# Shaping a nanobody to a bacterial NIL domain

A tryptophan was the landmark of this site, set in a beta strand among small side chains, with arginines and acidic residues nearby. It belonged to the target, a bacterial NIL domain-containing protein, possibly just one domain of it. All structures and binding outcomes here were predicted from models of the interface, with nothing measured.

Target: MAAKRISLRYWLTFAPEIGKKPLLYLMSKKFDVEFNVRSATADRDVFVMALEFTSTHEKIDEVVKWFEKQGVQVEPVEINTIEG

Starting nanobody: QVQLQESGGGLVQAGSSLRLACAATGSVSNIFQMGWYRQAPGKQRGMVAIILSSGYRLYADSVKGRFTISRDNAKNTVYLQMNSLKPEDTATYYCHALIVGAGGDPDRLDSYWGQGTQVTVSS

A model of the two together, with the target as the first chain:
């Protein structure tokens, strides 16, 4: 039985010390998950990006928890969708 | 259009306190982040403190334990309480906001800056 694939979007906010680490590279090596950068807003000290993941919900949750363990602040992107 | 208005700067003695305020007006329904940056003459602008809509707060190491950021959501206003001020805190302080982009694109943030308020700390 194939697990259902979905796409979810998150804001990732990186504090200065955290943003210097190659976390996207490390994530891509640890997880077999499709992702797409939707936007990035950076200044010298703080980096914010919108990232879209396409995988099973379980795998996406694992990736989000991994980012949170690295100290990344992760928040869902609020999309105007019909879902209660 | 979003406008940011800072207040509360001034000239004070080392060891004193100041409270900065920044009020956001205009199309402010989806503020993602507000905060304070500062720039001293000859230096690059740097983050001082930010607060996300979630309530998450982030501080520069140089101000931790001395500065506190807070927010009044009813007024779309953020405050920076600056205690135990030092001469090296002397700078122009700028309010900054990231707001979810107009035109309905949920993946974009627009950046807005205030005009700045001067804080001068004499020894």

Numbering ran sequentially along each chain, without an antibody scheme. Each candidate was built on and compared with the template, meaning the best design up to that point. Edited residues were always the nanobody's, and the partners named for them were the target's.

## CDR2 and the strand face

The first candidate combined S54Y and Y56F in CDR2, where Ser54 had hydrogen-bonded to the target's Glu75 and Tyr56 had rested against Gln73. It was a far poorer predicted binder. No reliable pose emerged, so the cause stayed open, though a ring at 54 may have been awkward to fit beside Glu75.

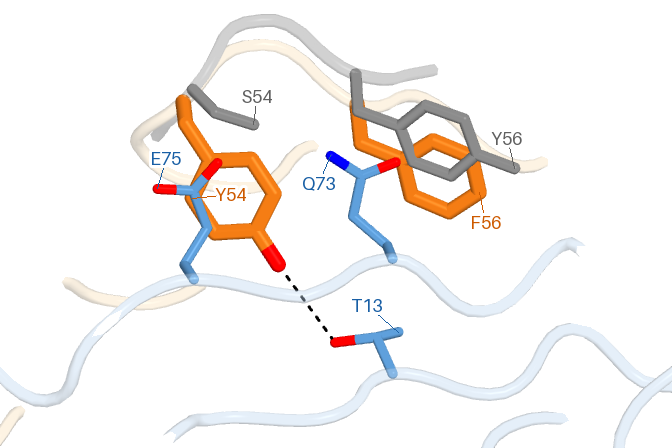
S54Y and Y56F near the target's Thr13, Gln73 and Glu75, with old side chains gray, new ones orange and target residues blue. Only one of the repeated predictions is pictured each time, with dashes for its possible hydrogen bonds; a bond that most other predictions lack is treated as absent in the text.

Next came F32T in CDR1 and D107L in CDR3. Phe32 had leaned on Trp11 and Val48, while Asp107 had formed salt bridges with Arg9 and Arg38 and a backbone hydrogen bond with Ser39. Predicted affinity fell, and the binding mode became uncertain. Leucine could not have balanced those arginines, a plausible cost, but the edit at 32 may have contributed too.

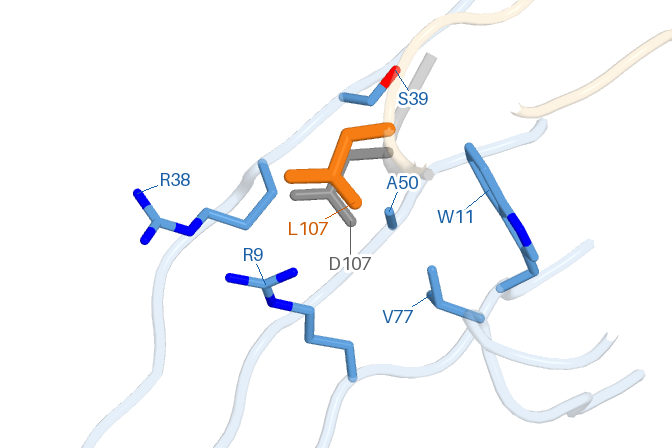
D107L among the target's Arg9, Trp11, Arg38 and Ser39.

S54N replaced the serine bonded to Glu75, and R108G removed a CDR3 arginine that had only brushed Trp11 and Ser39. This candidate ranked about level with the template and was not kept. Asn54 lay against Glu75 with a backbone hydrogen bond, and the nanobody's Ser53 also bonded to that glutamate. Gly108 still grazed Trp11. Apparently one polar arrangement had substituted for another.

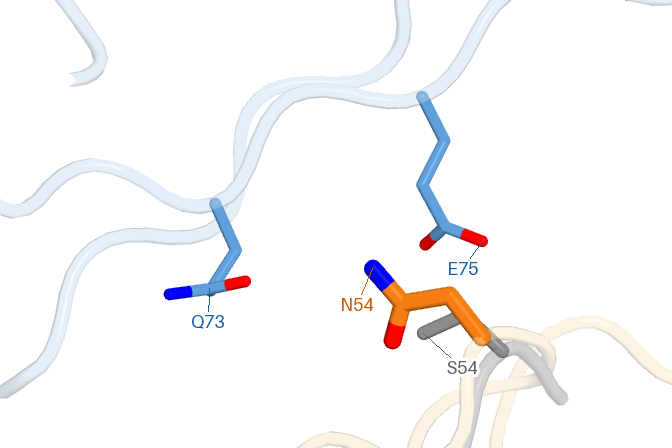
S54N beside the target's Gln73 and Glu75.

F32V shrank the side chain on Trp11 and Val48, while L58Q put an amide in place of the CDR2 leucine touching Ala15. The pair underperformed badly in silico. Without a trustworthy pose, there was no telling which edit was responsible.

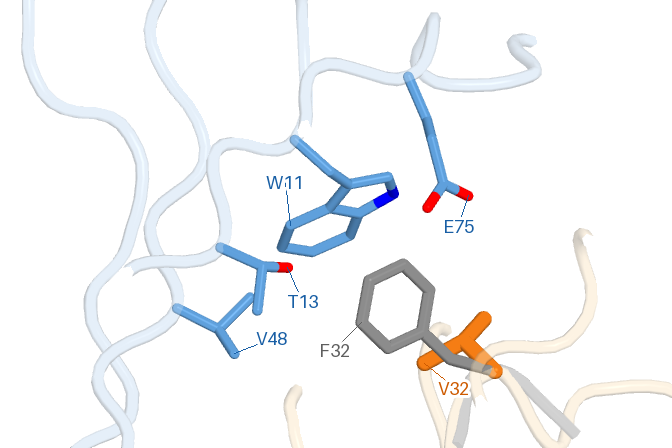
F32V, laid onto the template's pose, with the target's Trp11, Thr13, Val48 and Glu75.

Another candidate paired S54R, again at the Glu75 contact, with L109M in CDR3, where leucine had sat on Trp11 and Val48. Predicted affinity held roughly steady, and the template stayed. Arg54 lay along Glu75 and Pro76 without a salt bridge. Met109 kept the leucine's partners and reached Ser39, Ala40 and Thr41, while the nanobody's Phe32 traded Val48 for Glu75. The patch seemed to accommodate a long, flexible hydrophobe, with no net gain for the pair.

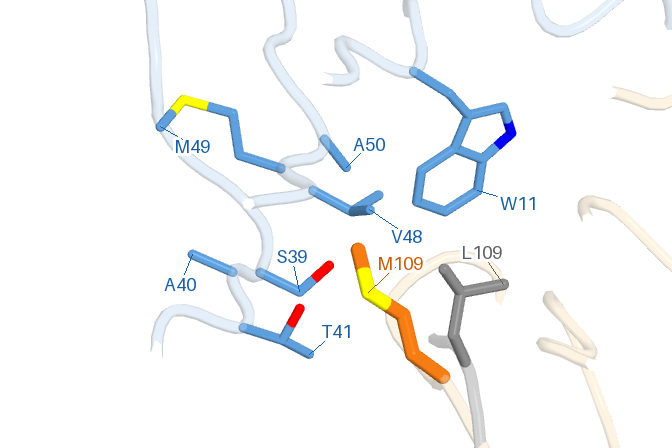
L109M with the target's Trp11, Ser39, Ala40, Thr41 and Val48.

L52F and Y56L both altered CDR2. Leu52 had only skimmed Thr13, Gln73 and Glu75, and Tyr56 had been in contact with Gln73. The candidate ranked worse and could not be placed reliably. A phenyl ring at 52 may have been too bulky, although its effect was not separated from that of Leu56.

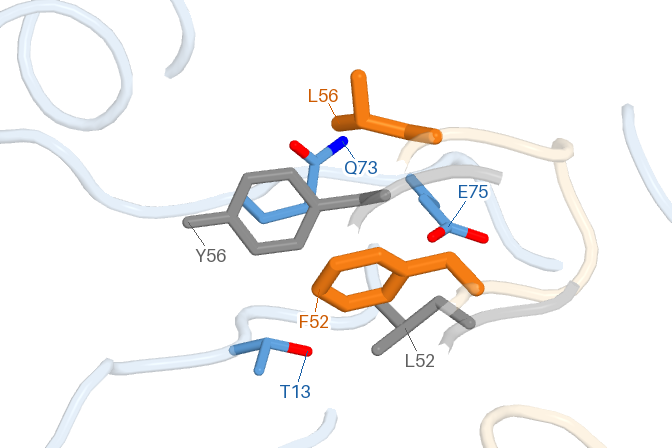
L52F and Y56L facing the target's Thr13, Gln73 and Glu75.

## Glu75 and the target's C-terminal stretch

S53R changed a CDR2 serine at the fringe of Glu75, and A102R changed a CDR3 alanine with no steady partner. The result was a better predicted binder, and both edits entered the template. Arg53 lay against Glu75 and formed a salt bridge, while the nanobody's Ser54 lost its hydrogen bond there. Arg102 found no lasting contact. Charge pairing at 53 was the likelier explanation, though neither edit was tested alone.

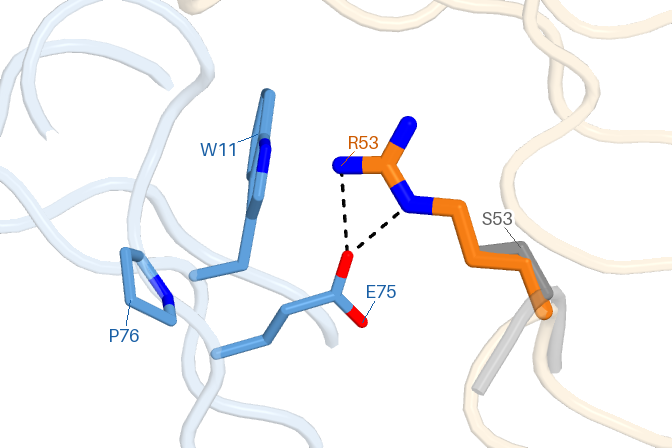
S53R near the target's Trp11, Glu75 and Pro76.

S29Y in CDR1 and G101L in CDR3 enlarged residues that had made no consistent contact with the target. Predicted affinity dropped. Tyr29 hydrogen-bonded to Glu78 and the Asn80 backbone and rested on Thr81, which Leu101 just reached. Meanwhile, the nanobody's framework Met47 came away from Val46. The new peripheral contacts may have come at the expense of the central fit, or the loop may have needed glycine's flexibility.

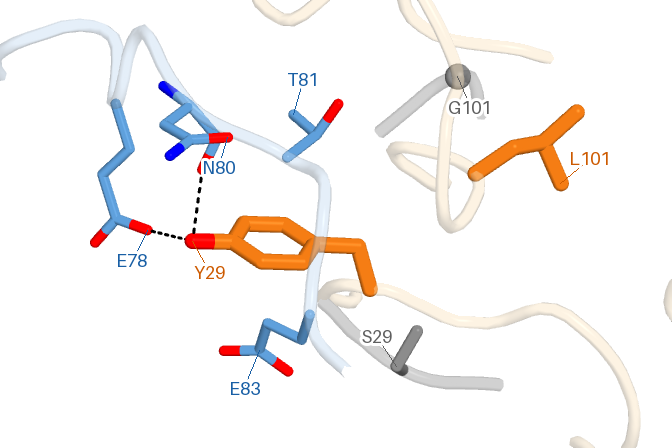
S29Y and G101L by the target's Glu78, Asn80, Thr81 and Glu83.

## Around Trp11

F32N and Y56V replaced two aromatic residues. In this template, Phe32 had covered Trp11, Val48 and Glu75, and Tyr56 still met Gln73. The candidate outperformed the template in silico and took its place.

Asn32 made only glancing contact with Trp11 and Glu75, Val56 stayed on Gln73, and the nanobody shifted its pose. Its Gln33 gained a hydrogen bond to the target's Thr13, and its framework Tyr37 switched from the target's Asp43 to Arg44, although its Gln44 lost a bond to that arginine. Removing bulk probably let the nanobody settle differently, with credit belonging to the pair.

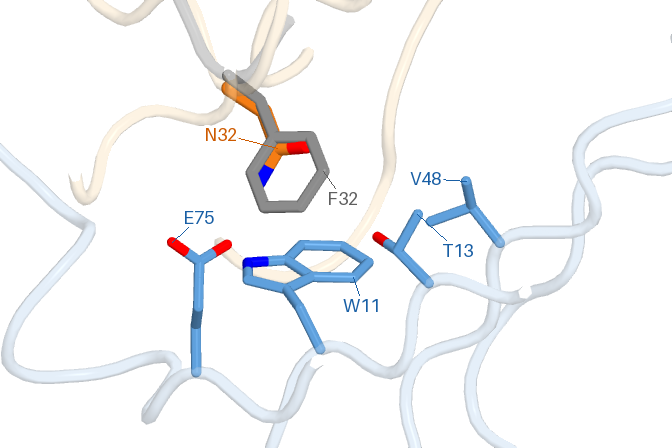
F32N with the target's Trp11, Thr13, Val48 and Glu75.

N32F restored the ring where asparagine had lightly touched Trp11 and Glu75. With it came V100I, at a CDR3 valine lacking a steady partner. Predicted affinity fell sharply. Phe32 returned to Trp11 and Val48 and Ile100 grazed Trp11, but the nanobody's Gln33 lost its bond to Thr13. Extra bulk near the tryptophan may have obstructed the new seating.

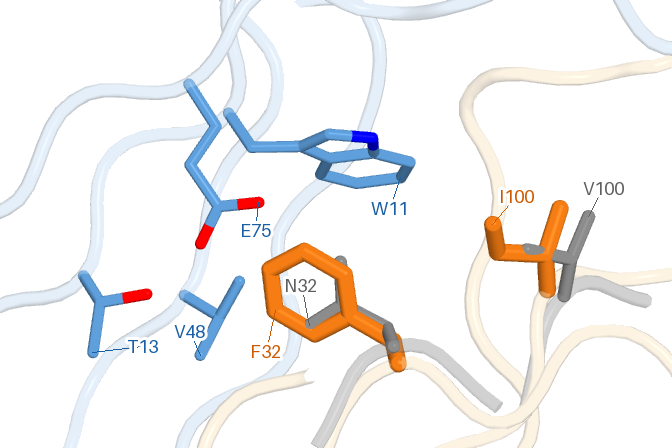
N32F and V100I around the target's Trp11, Thr13 and Val48.

N32M put a flexible hydrophobe at that same lightly engaged position, and L109V shortened the leucine resting on Trp11. This candidate ranked far worse. Met32 contacted Trp11 and Val48, and Val109 met Trp11 and Thr41, but the nanobody lost both its Gln33 bond to Thr13 and its Tyr37 bond to Arg44. The resemblance to the Phe32 result suggested that filling this space was unhelpful, though Val109 could have shared the blame.

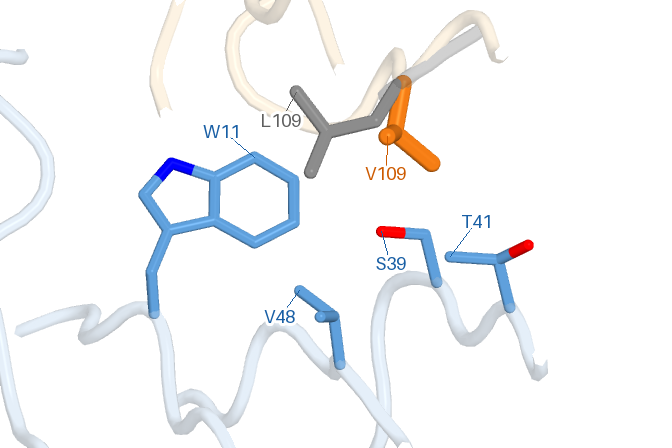
L109V against the target's Trp11, Ser39, Thr41 and Val48.

In CDR3, D105K reversed the charge of an aspartate at the edge of Arg38, and L109N made the Trp11 contact polar. The outcome was a much poorer predicted binder, with no dependable pose. Lysine could have repelled the arginine, and asparagine would have been a less natural cover for the indole ring.

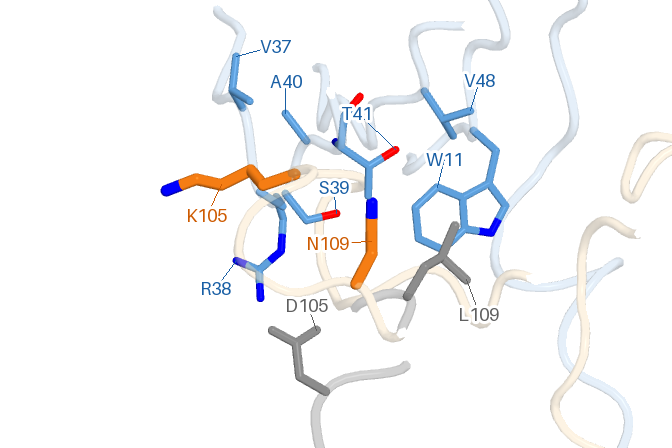
L109N and D105K, laid onto the template's pose, near the target's Trp11, Arg38 and Thr41.

## The Gln73 and Val46 side of the sheet

S54N was tried again, now with V56Y. In this template, Ser54 had hydrogen-bonded to Glu75 through both backbone and side-chain contacts, and Val56 had sat against Gln73. Predicted affinity dropped steeply. Asn54 scarcely reached Gln73 or Glu75, and Tyr56 lay on Gln73. The nanobody's Gln33 bond to Thr13 vanished, and its Tyr37 moved from Arg44 back to Asp43.

Asn54 had been tolerated earlier, alongside Tyr56, so neither residue looked inherently unsuitable. Together they probably fitted the original seating better than the shifted one.

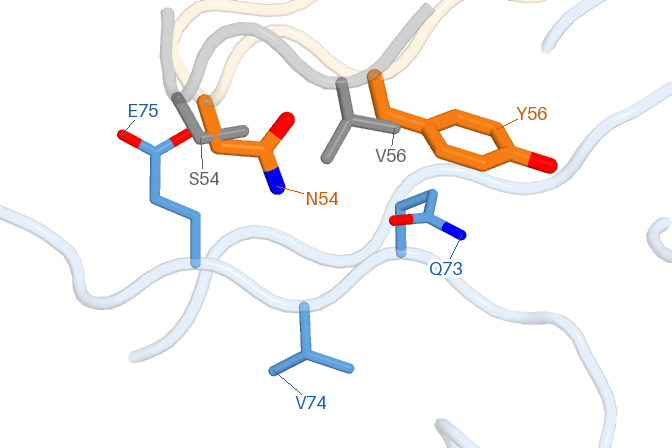
S54N and V56Y beside the target's Gln73, Val74 and Glu75.

I50N and L58F changed CDR2 residues that had rested on Val46 and Gln73, respectively. The candidate underperformed by a wide margin in silico. Asn50 held no steady contact, Phe58 lay on Ala15, and the nanobody's bonds to Thr13 and Arg44 were lost. Giving up a hydrophobic partner for Val46 was one likely cost, and the larger ring may have added another.

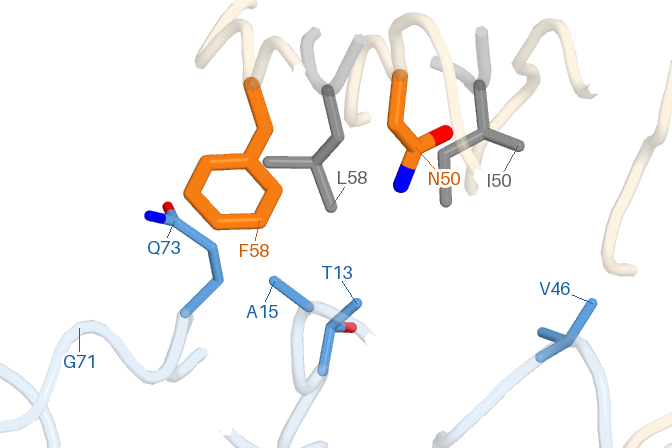
I50N and L58F with the target's Thr13, Ala15, Val46 and Gln73.

L52P replaced a leucine by now nestled against Thr13, Gln73 and Glu75, while D105G removed the aspartate bordering Arg38. The pair ranked far worse, and its placement was unresolved. Proline could have distorted CDR2 as well as shortening its reach, but the glycine's part was unknown.

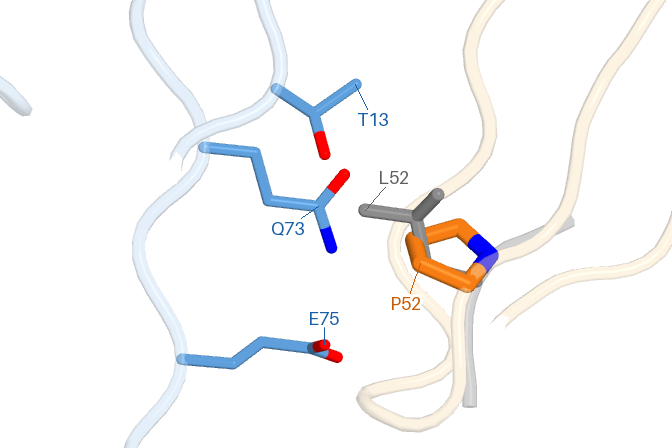
L52P over the target's Thr13, Gln73 and Glu75.

L98Y altered a CDR3 leucine lying on Arg44 and Val48, and was paired with D105G at the margin of Arg38. Predicted affinity fell substantially. The pose moved, Tyr98 landed on Trp11, Gly105 had no lasting partner, and the nanobody's bonds to Thr13 and Arg44 disappeared. Tyrosine may have been too large for the leucine's place. However, both candidates carrying D105G fared badly, so that edit could also have mattered.

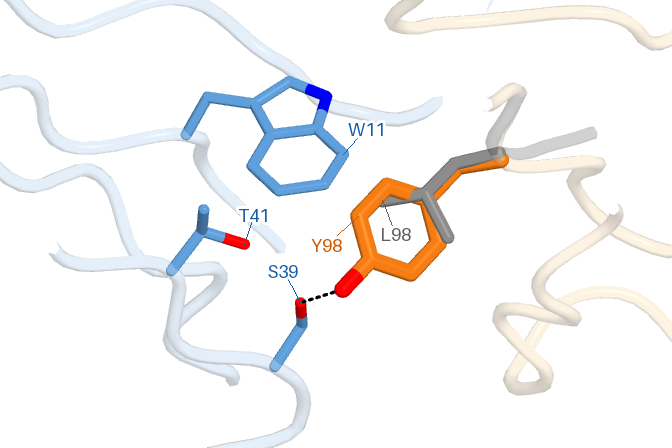
L98Y, with the old binder laid onto the new pose, near the target's Trp11, Ser39 and Thr41.

## What this target wanted

The best design carried F32N, S53R, Y56V and A102R. It ranked far better than the start, with a moderately confident predicted interface.

Final nanobody: QVQLQESGGGLVQAGSSLRLACAATGSVSNINQMGWYRQAPGKQRGMVAIILRSGVRLYADSVKGRFTISRDNAKNTVYLQMNSLKPEDTATYYCHALIVGRGGDPDRLDSYWGQGTQVTVSS

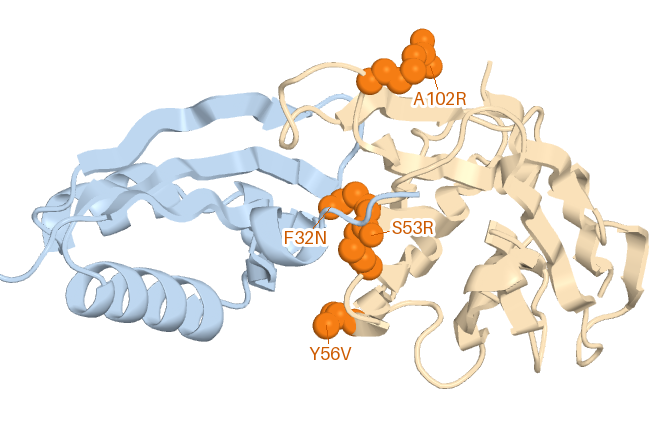
The final complex, with the target pale blue, the nanobody pale orange and side chains differing from the start as orange spheres.

The predictions favored an acidic nanobody residue at 107 facing the target's Arg9 and Arg38, and moderately sized aliphatic side chains across the sheet: Leu109 on Trp11, Leu98 on Arg44 and Val48, Ile50 on Val46, and Leu52, Val56 and Leu58 around Gln73. The nanobody's framework contributed too, with Met47 on Pro16 and Val46, and Tyr37 and Trp113 on Arg44.

On the polar side, the models favored Ser54 bonding to the target's Glu75 and Gln33 bonding to Thr13, a link lost in every later candidate that could be placed. Arg53 arrived with a gain, but its salt bridge was not among the final contacts.

With a small polar residue at 32 and valine at 56 in place, the predictions argued against restoring bulk at either position. They also disfavored candidates that put rings at 52, 58 or 98, made 50 or 109 polar, or removed the acid at 105 or 107. Because every edit came paired, these were leanings rather than isolated effects, but preserving the overall seating appeared to matter more than adding contact with Trp11.